Student: The target is shikimate kinase from Negativicutes, with the sequence: MRIAVVGVCASGKTTLVQGLKDAGFDAYNVAQEHSCIRAFWNKHRPDILVMIDATLPAIKKRRRVSWTEERLVVQHERLRDAREHADLYLQTDDLSAAEVLEMVVAFLREKGA

The starting minibinder is: QTFLEWADEELRAERDKIIAGEKTRQSLFDLQDRILAKARSKGLRSLAPRIQLIFQKHFDAIKRAQ

The predicted pose of the binder on its target:
């Protein structure tokens, strides 16, 4: 079972993917937020699509970088199709990395992964 | 009525409007953001995982209906 993970920059995708691999899942990151191809996430026909998200205030706290609302709007636009098709969508503003991993693992085990 | 019971009722009502074609799926995401913000303002940030599981339940129902 192949698990595609998408989300905006600084949403914690890399940490989540590594945690899922460590737990024995076939998970991989897809850079949909940087792609003009509407359904880039589906290029390799994943069995499960997980999307994680973050609001601008949370991103600014995590990276201490100058982000513009415009950059986030563009990334969200690029992720619109993925969001519509996500089997699980999580906004991570109020979730620790451990909580995100626990929620995704619980979801995947419900699906028989 | 607990916060989670209230959140479930709000998301259910919005779900029903979306299934009826009165609103788009975007409105469910917007509502979740408002509910999460309200939880933060009330000192209930720890409920965020459970709020999002409730959201997912209703989002799945929309996908099944459409």
């Amino acid at each position: 079972m192949r698990i595609a993970v998408v989300g905006v920059c600084a949403s914690g995708k890399t940490t989540l993917v590594q945690g899922l691999k460590d737990a024995g899942f076939d998970a991989y990151n897809v850079a949909q937020e940087h792609s003009c191809i509407r359904a880039f996430w589906n290029k390799h026909r994943p069995d499960i699509l997980v999307m994680i998200d973050a609001t601008l205030p949370a991103i600014k706290k995590r990276r201490r970088v100058s982000w513009t609302e415009e950059r986030l709007v563009v990334q969200h636009e690029r992720l619109r199709d993925a969001r519509e098709h996500a089997d699980l969508y999580l906004q991570t503003d109020d979730l620790s990395a451990a909580e995100v991993l626990e929620m995704v693992v619980a979801f995947l085990r419900e699906k028989g992964a | 009525q607990t916060f989670l019971e209230w959140a479930d009722e709000e998301l259910r009502a919005e779900r029903d409007k979306i299934i009826a074609g009165e609103k788009t799926r975007q409105s469910l995401f917007d509502l979740q953001d408002r509910i999460l913000a309200k939880a933060r303002s009330k000192g209930l940030r720890s409920l965020a995982p459970r709020i999002q599981l409730i959201f997912q339940k209703h989002f799945d129902a929309i996908k099944r209906a459409q």

Tutor: All structures and binding effects here are computed estimates that experiments would have to confirm.

Student: True or false: relative to the starting binder, Arg40Tyr/Ala48Leu/Gln52Asp/Leu53Ala would favor binding.

Tutor: False; predicted binding is far weaker. Originally, Arg40 in the binder's second helix forms a salt bridge with target Asp94. In the third, Ala48 grazes target Asp94 and Leu95, Gln52 hydrogen-bonds to the target's Gln91 backbone, and Leu53 rests against target Met103. This candidate cannot be reliably placed on the target, and no single change can be blamed.

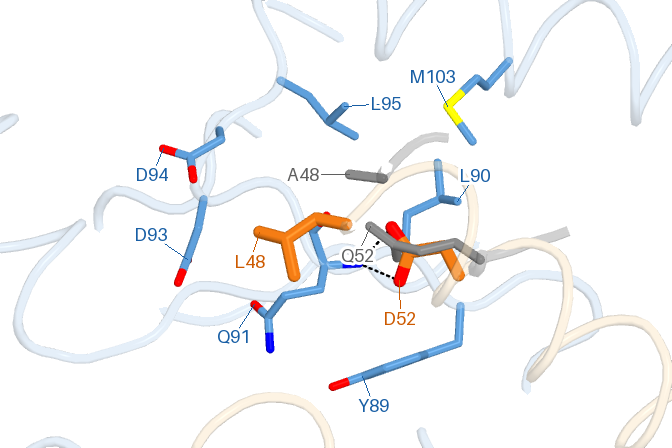
Gln52Asp and Ala48Leu near target Gln91, Asp94 and Leu95, with old side chains gray, new ones orange and target residues blue. The close-ups each come from a single predicted structure, whose polar contacts are dashed; only those that persist from model to model count as bonds in the text.

Student: Might Arg40Lys make it a weaker binder?

Tutor: Yes, weaker by prediction. Lysine keeps the salt bridge to target Asp94 but loses arginine's packing against it, which suggests that charge alone is not enough.

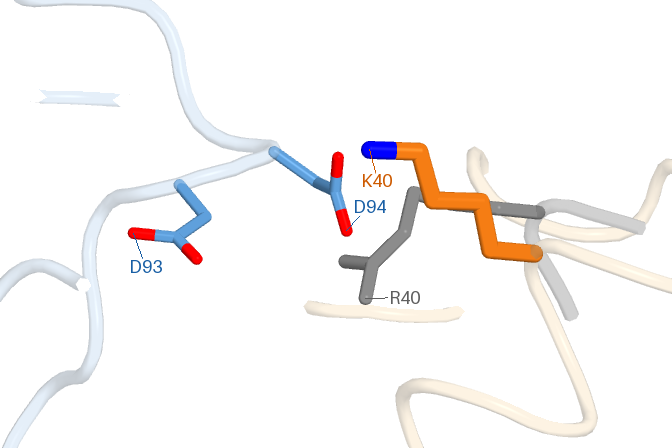
Arg40Lys beside target Asp93 and Asp94.

Student: Is Arg40Asn predicted to strengthen or weaken binding?

Tutor: To weaken it greatly. Short, neutral asparagine offers target Asp94 only a hydrogen bond, and binder Asp33 loses its bond to target Gln91. Arginine's charge and long, flat-ended shape both seem useful.

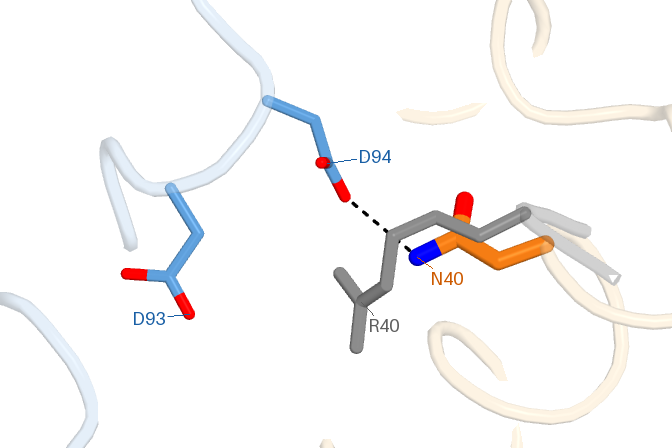
Arg40Asn beside target Asp93 and Asp94.

Student: How would you rate Ala48Phe for binding?

Tutor: Very harmful, the predictions say. The ring presses on target Asp94, which alanine only brushes, and binder Arg45 gains a hydrogen bond to that residue's backbone. These gains don't explain the drop; perhaps the ring crowds the carboxylate or screens it from water.

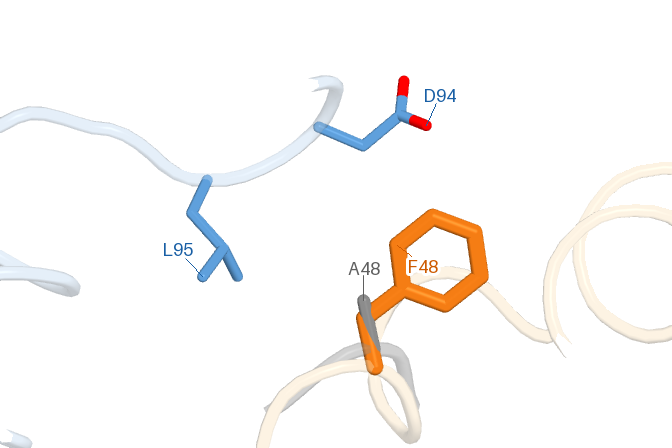
Ala48Phe with target Asp94 and Leu95.

Student: Does the binder bind better with Lys63Asn?

Tutor: No, it is predicted to bind worse. Lysine, late in the third helix, hydrogen-bonds to the target's Ala86 backbone, which the shorter asparagine hardly reaches. The salt bridge from binder Arg25 to target Glu84 also disappears.

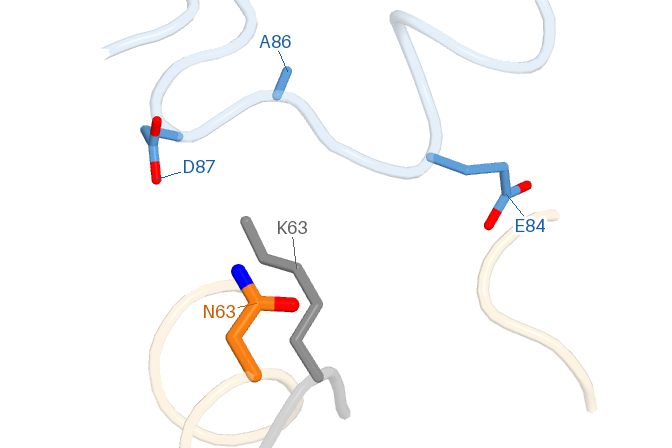
Lys63Asn with target Glu84, Ala86 and Asp87.

Student: True or false: Leu36Ile would favor binding.

Tutor: False; computed binding falls sharply. This second-helix leucine skims target Gln91 and Asp94. Isoleucine skims only the latter, and binder Arg40 stops packing there. Such small differences hardly account for the fall, though branching near the backbone may suit the helix poorly.

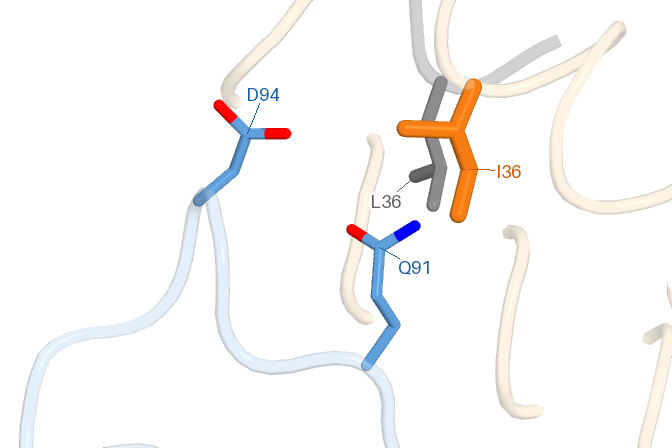
Leu36Ile with target Gln91 and Asp94.

Student: Could you tell me whether Gln32Leu makes a weaker binder?

Tutor: It is predicted to be stronger, in fact. Glutamine, in the second helix, scarcely meets target Tyr89, whereas leucine packs against it, plausibly because a nonpolar side chain suits the ring. Binder Leu36 also settles against target Gln91, although the bridge from binder Arg25 to target Glu84 goes. This becomes the current lead.

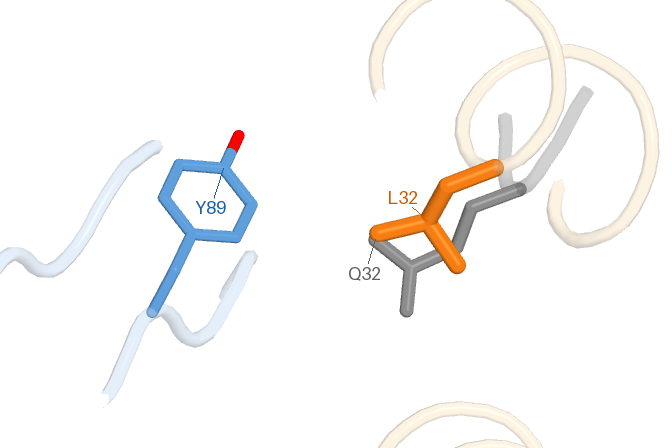
Gln32Leu beside target Tyr89.

Student: Is adding Leu11Phe predicted to strengthen or weaken binding?

Tutor: Neither; predicted binding stays about the same. This first-helix position makes no lasting contact with the target in either form, and the change is not kept.

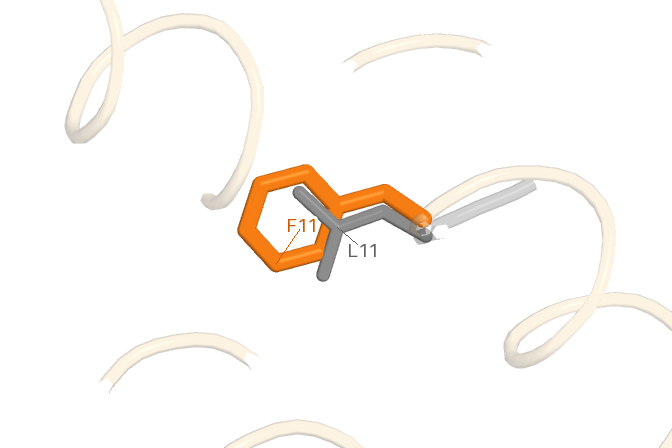
Leu11Phe, with no target residue near enough to draw.

Student: Rate Gln56Val as a change to the current lead.

Tutor: Harmful, by prediction. Both side chains pack against target Leu88 from the third helix, but only glutamine can hydrogen-bond to the backbone of target Asp87 and Tyr89. Binder Arg25 regains its bridge to target Glu84, apparently without making up the loss.

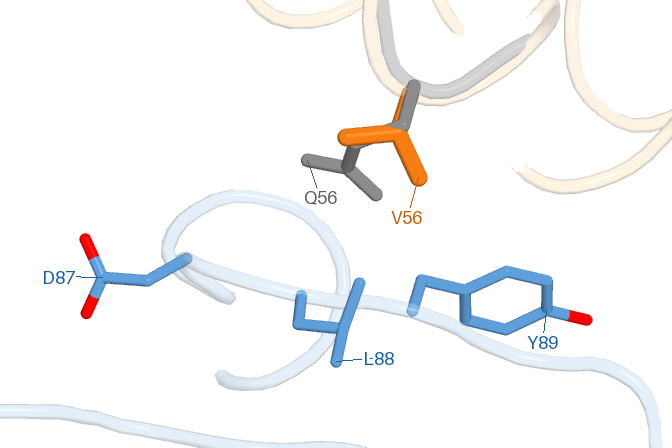
Gln56Val with target Asp87, Leu88 and Tyr89.

Student: Does the binder bind better with Pro49Ile?

Tutor: Yes, modelled binding is better. Isoleucine, in the third helix, keeps proline's contacts with target Leu95 and Met103 and reaches target Glu99 too, while binder Ala48 closes in on target Asp94. Fuller coverage of this largely nonpolar patch may be the reason. The current lead now carries Gln32Leu/Pro49Ile.

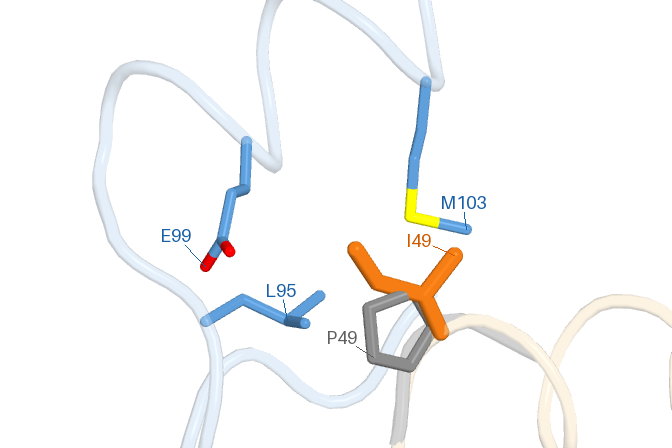
Pro49Ile with target Leu95, Glu99 and Met103.

Student: True or false: relative to the current lead, Phe29Tyr would favor binding.

Tutor: False; it is expected to disfavor binding. Either ring, on the second helix, lies against target Arg83 and Tyr89, and tyrosine adds a hydrogen bond to the former's backbone. However, binder Gln56 and Lys63 lose their bonds to the backbone of target Tyr89 and Ala86, respectively. Accommodating the hydroxyl may cost more than it brings.

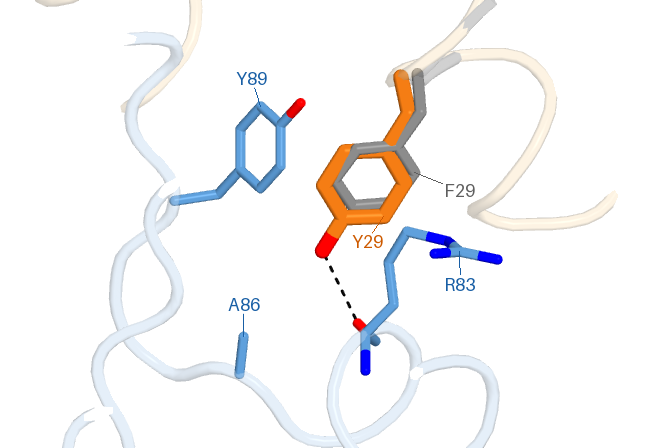
Phe29Tyr with target Arg83, Ala86 and Tyr89.

Student: I wonder whether Phe29Tyr/Leu32Tyr/Phe59Met/Asp60Tyr makes a weaker binder.

Tutor: Yes, it is predicted to. Binder Tyr29 again bonds to the target's Arg83 backbone, and binder Tyr32 gains packing and a backbone hydrogen bond at target Gln91, just as binder Gln52 loses both. In the third helix, Met59 and Tyr60 give up contact with target Glu84 and a faint touch on target Asp87. The new contacts seem to displace old ones, but individual effects cannot be separated.

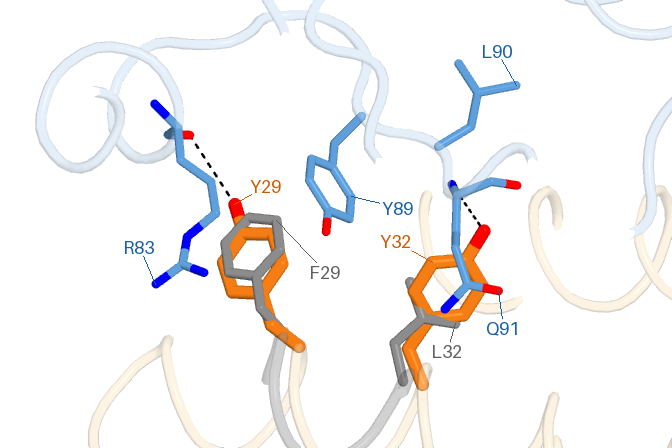
Phe29Tyr and Leu32Tyr with target Arg83, Tyr89 and Gln91.

Student: Is Phe29Val expected to strengthen or weaken binding?

Tutor: It is expected to weaken it. Valine still touches target Arg83 and Tyr89, so the contacts offer little explanation. With tyrosine also faring worse, the site seems to prefer phenylalanine's broad, purely nonpolar ring.

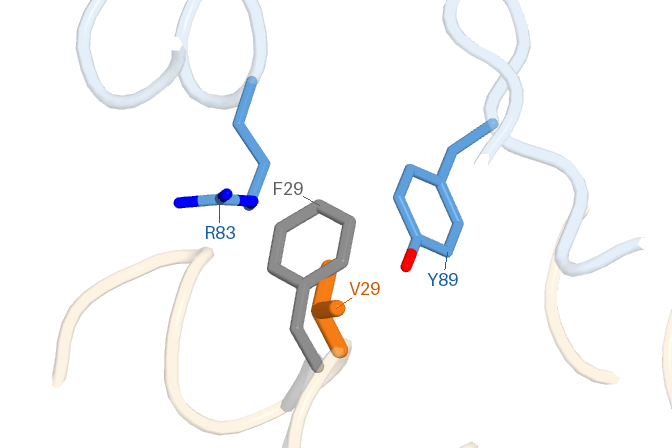
Phe29Val with target Arg83 and Tyr89.

Student: How does Glu22Lys/Gln26Glu/Asp33Glu/Arg40Lys rate?

Tutor: About neutral in the predictions, so the current lead stands. Binder position 22, in a loop, has no steady contact either way. On the second helix, Glu26 trades a hydrogen bond to target Arg83 for salt bridges to target Arg80 and Arg83, while Glu33 loses the bond to target Gln91. Binder Lys40 bridges only to target Asp94, whereas arginine also packs there and, in this lead, reaches target Asp93. Gains and losses may cancel.

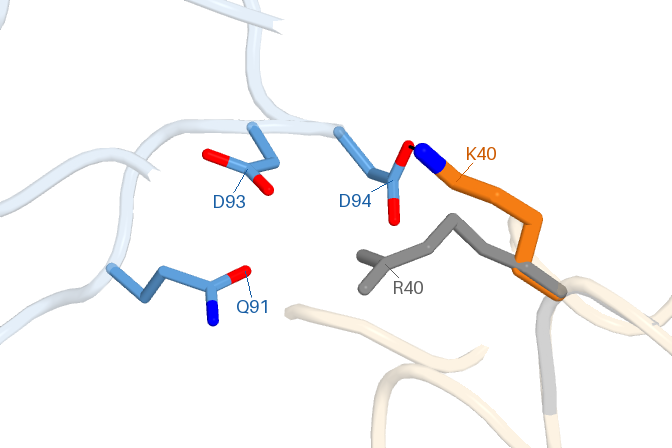
Arg40Lys with target Gln91, Asp93 and Asp94.

Student: Is binding better with Phe55Ile?

Tutor: No, it is predicted to be much worse. The third-helix phenylalanine leans on target Tyr89, while isoleucine makes no stable contact. Binder Gln56 and Lys63 also lose their bonds to the backbone of target Tyr89 and Ala86, so the ring may help seat this helix.

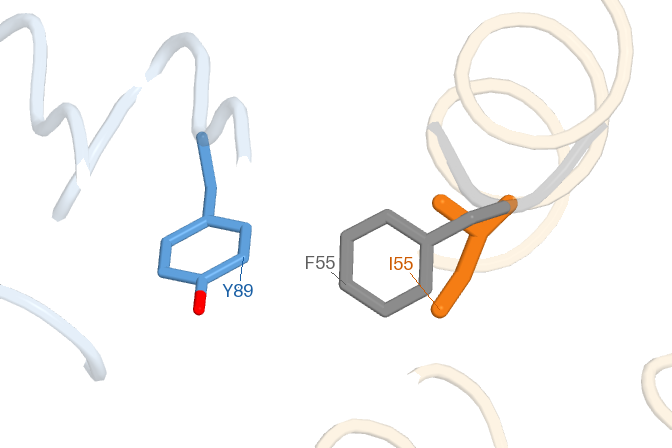
Phe55Ile beside target Tyr89.

Student: True or false: Leu32Phe/Arg45Ser/Gln52Asn/Phe59Met would favor binding.

Tutor: True, by prediction, and this becomes the current lead. Binder Phe32 covers target Gln91 as well as Tyr89. In the third helix, Ser45 touches target Asp94 without arginine's salt bridge, Asn52 keeps the bond to the target's Gln91 backbone with less packing, and Met59 lets go of target Glu84. The broader ring at 32 could be helping, but no change is tested alone.

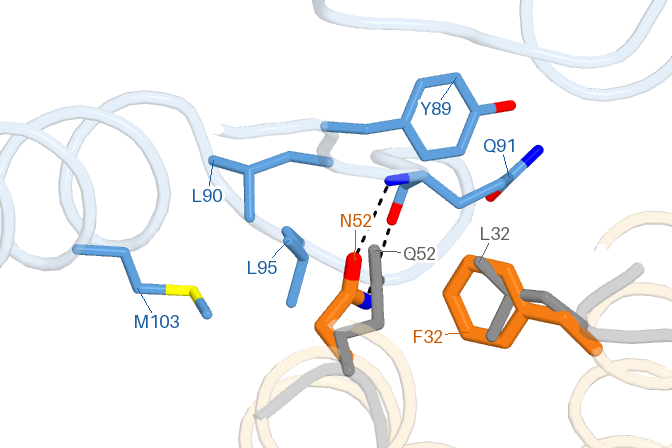
Gln52Asn and Leu32Phe with target Tyr89, Leu90 and Gln91.

Student: Would Phe32Leu/Ser45Arg/Ile49Pro/Asn52Gln make that a weaker binder?

Tutor: Yes, weaker as modelled. Binder Leu32 falls short of target Gln91, and binder Pro49 of target Glu99. Binder Arg45 still touches target Asp94, and binder Gln52 recovers packing against target Gln91, apparently too little to compensate.

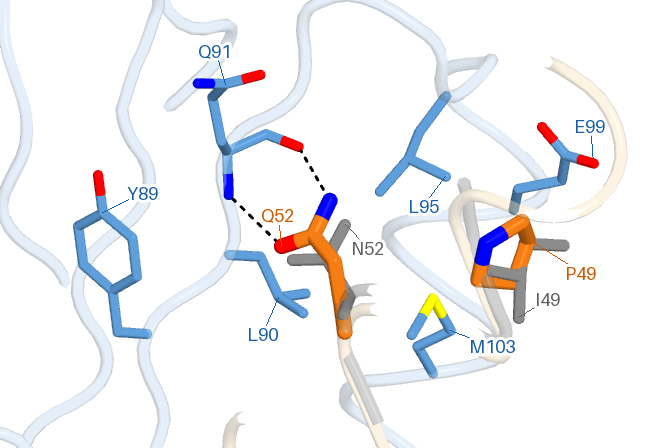
Asn52Gln and Ile49Pro with target Leu90, Gln91, Leu95, Glu99 and Met103.

Student: Is Ser41Glu/Lys42Arg/Ser45Arg/Ile49Pro predicted to strengthen or weaken binding?

Tutor: Neither; predicted binding is about level, and the current lead stays. Second-helix positions 41 and 42 remain out of steady contact. Binder Pro49 loses target Glu99, while binder Arg45 bridges to target Asp94 but nears the like-charged target Lys61. The previous candidate shares these two reversions, hinting that binder Phe32, Asn52 or both matter, though the other changes blur the comparison.

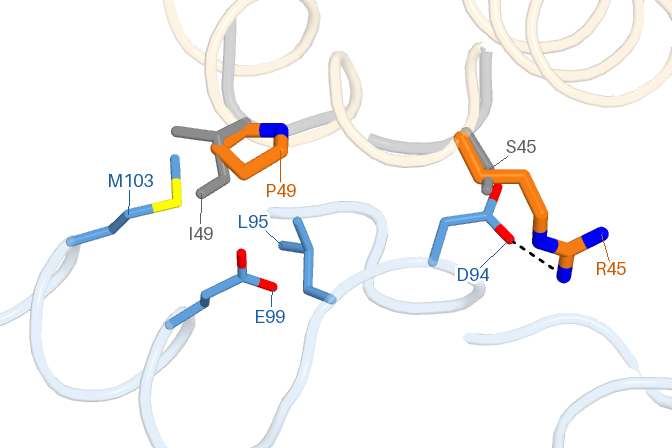
Ile49Pro and Ser45Arg with target Asp94, Leu95, Glu99 and Met103.

Student: Rate Asn52Phe for binding.

Tutor: It is predicted to be very harmful. The bond to the target's Gln91 backbone goes, and the binder shifts, with the new ring against target Leu88, Leu90, Met103 and Phe107. Binder Phe29 leaves target Arg83, and binder Phe32 leaves target Tyr89. The extra nonpolar contact seems to come at the expense of the overall fit.

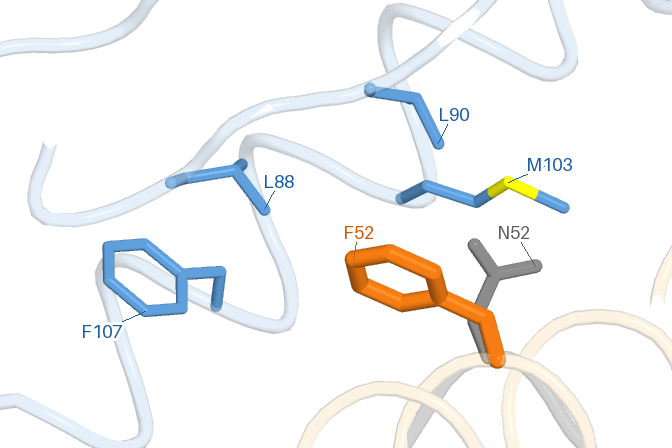
Asn52Phe, with the old binder laid onto the new pose, near target Leu88, Leu90, Met103 and Phe107.

Student: Which design comes out best overall?

Tutor: The one carrying Gln32Phe/Arg45Ser/Pro49Ile/Gln52Asn/Phe59Met. It is predicted to bind far better than the start, with a confidently modelled interface. Its sequence is: QTFLEWADEELRAERDKIIAGEKTRQSLFDLFDRILAKARSKGLSSLAIRINLIFQKHMDAIKRAQ

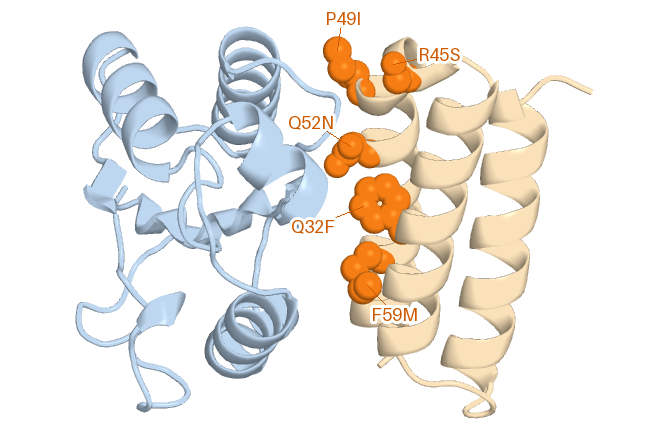
The whole final complex, with the target pale blue, the binder pale orange and side chains that differ from the start as orange spheres.

Student: What does this target want from a binder?

Tutor: The predictions favor nonpolar packing around target Tyr89, supplied by binder phenylalanines 29, 32 and 55. Alongside, they favor polar side chains that reach the target's backbone in and just before that strand: an amide at binder position 52, glutamine at 56 and lysine at 63. Binder Arg40 suits the acidic loop at target Asp93 and Asp94, and binder Ile49 suits the patch at target Leu95 and Met103, although proline is tolerated in one combination.

They disfavor bulky rings at binder positions 48 and 52, isoleucine at 36 or 55, tyrosine or valine at 29, and shorter side chains at 40, 56 or 63. Extra contacts are no guarantee of better predicted binding, especially when existing hydrogen bonds to the target's backbone are lost along the way.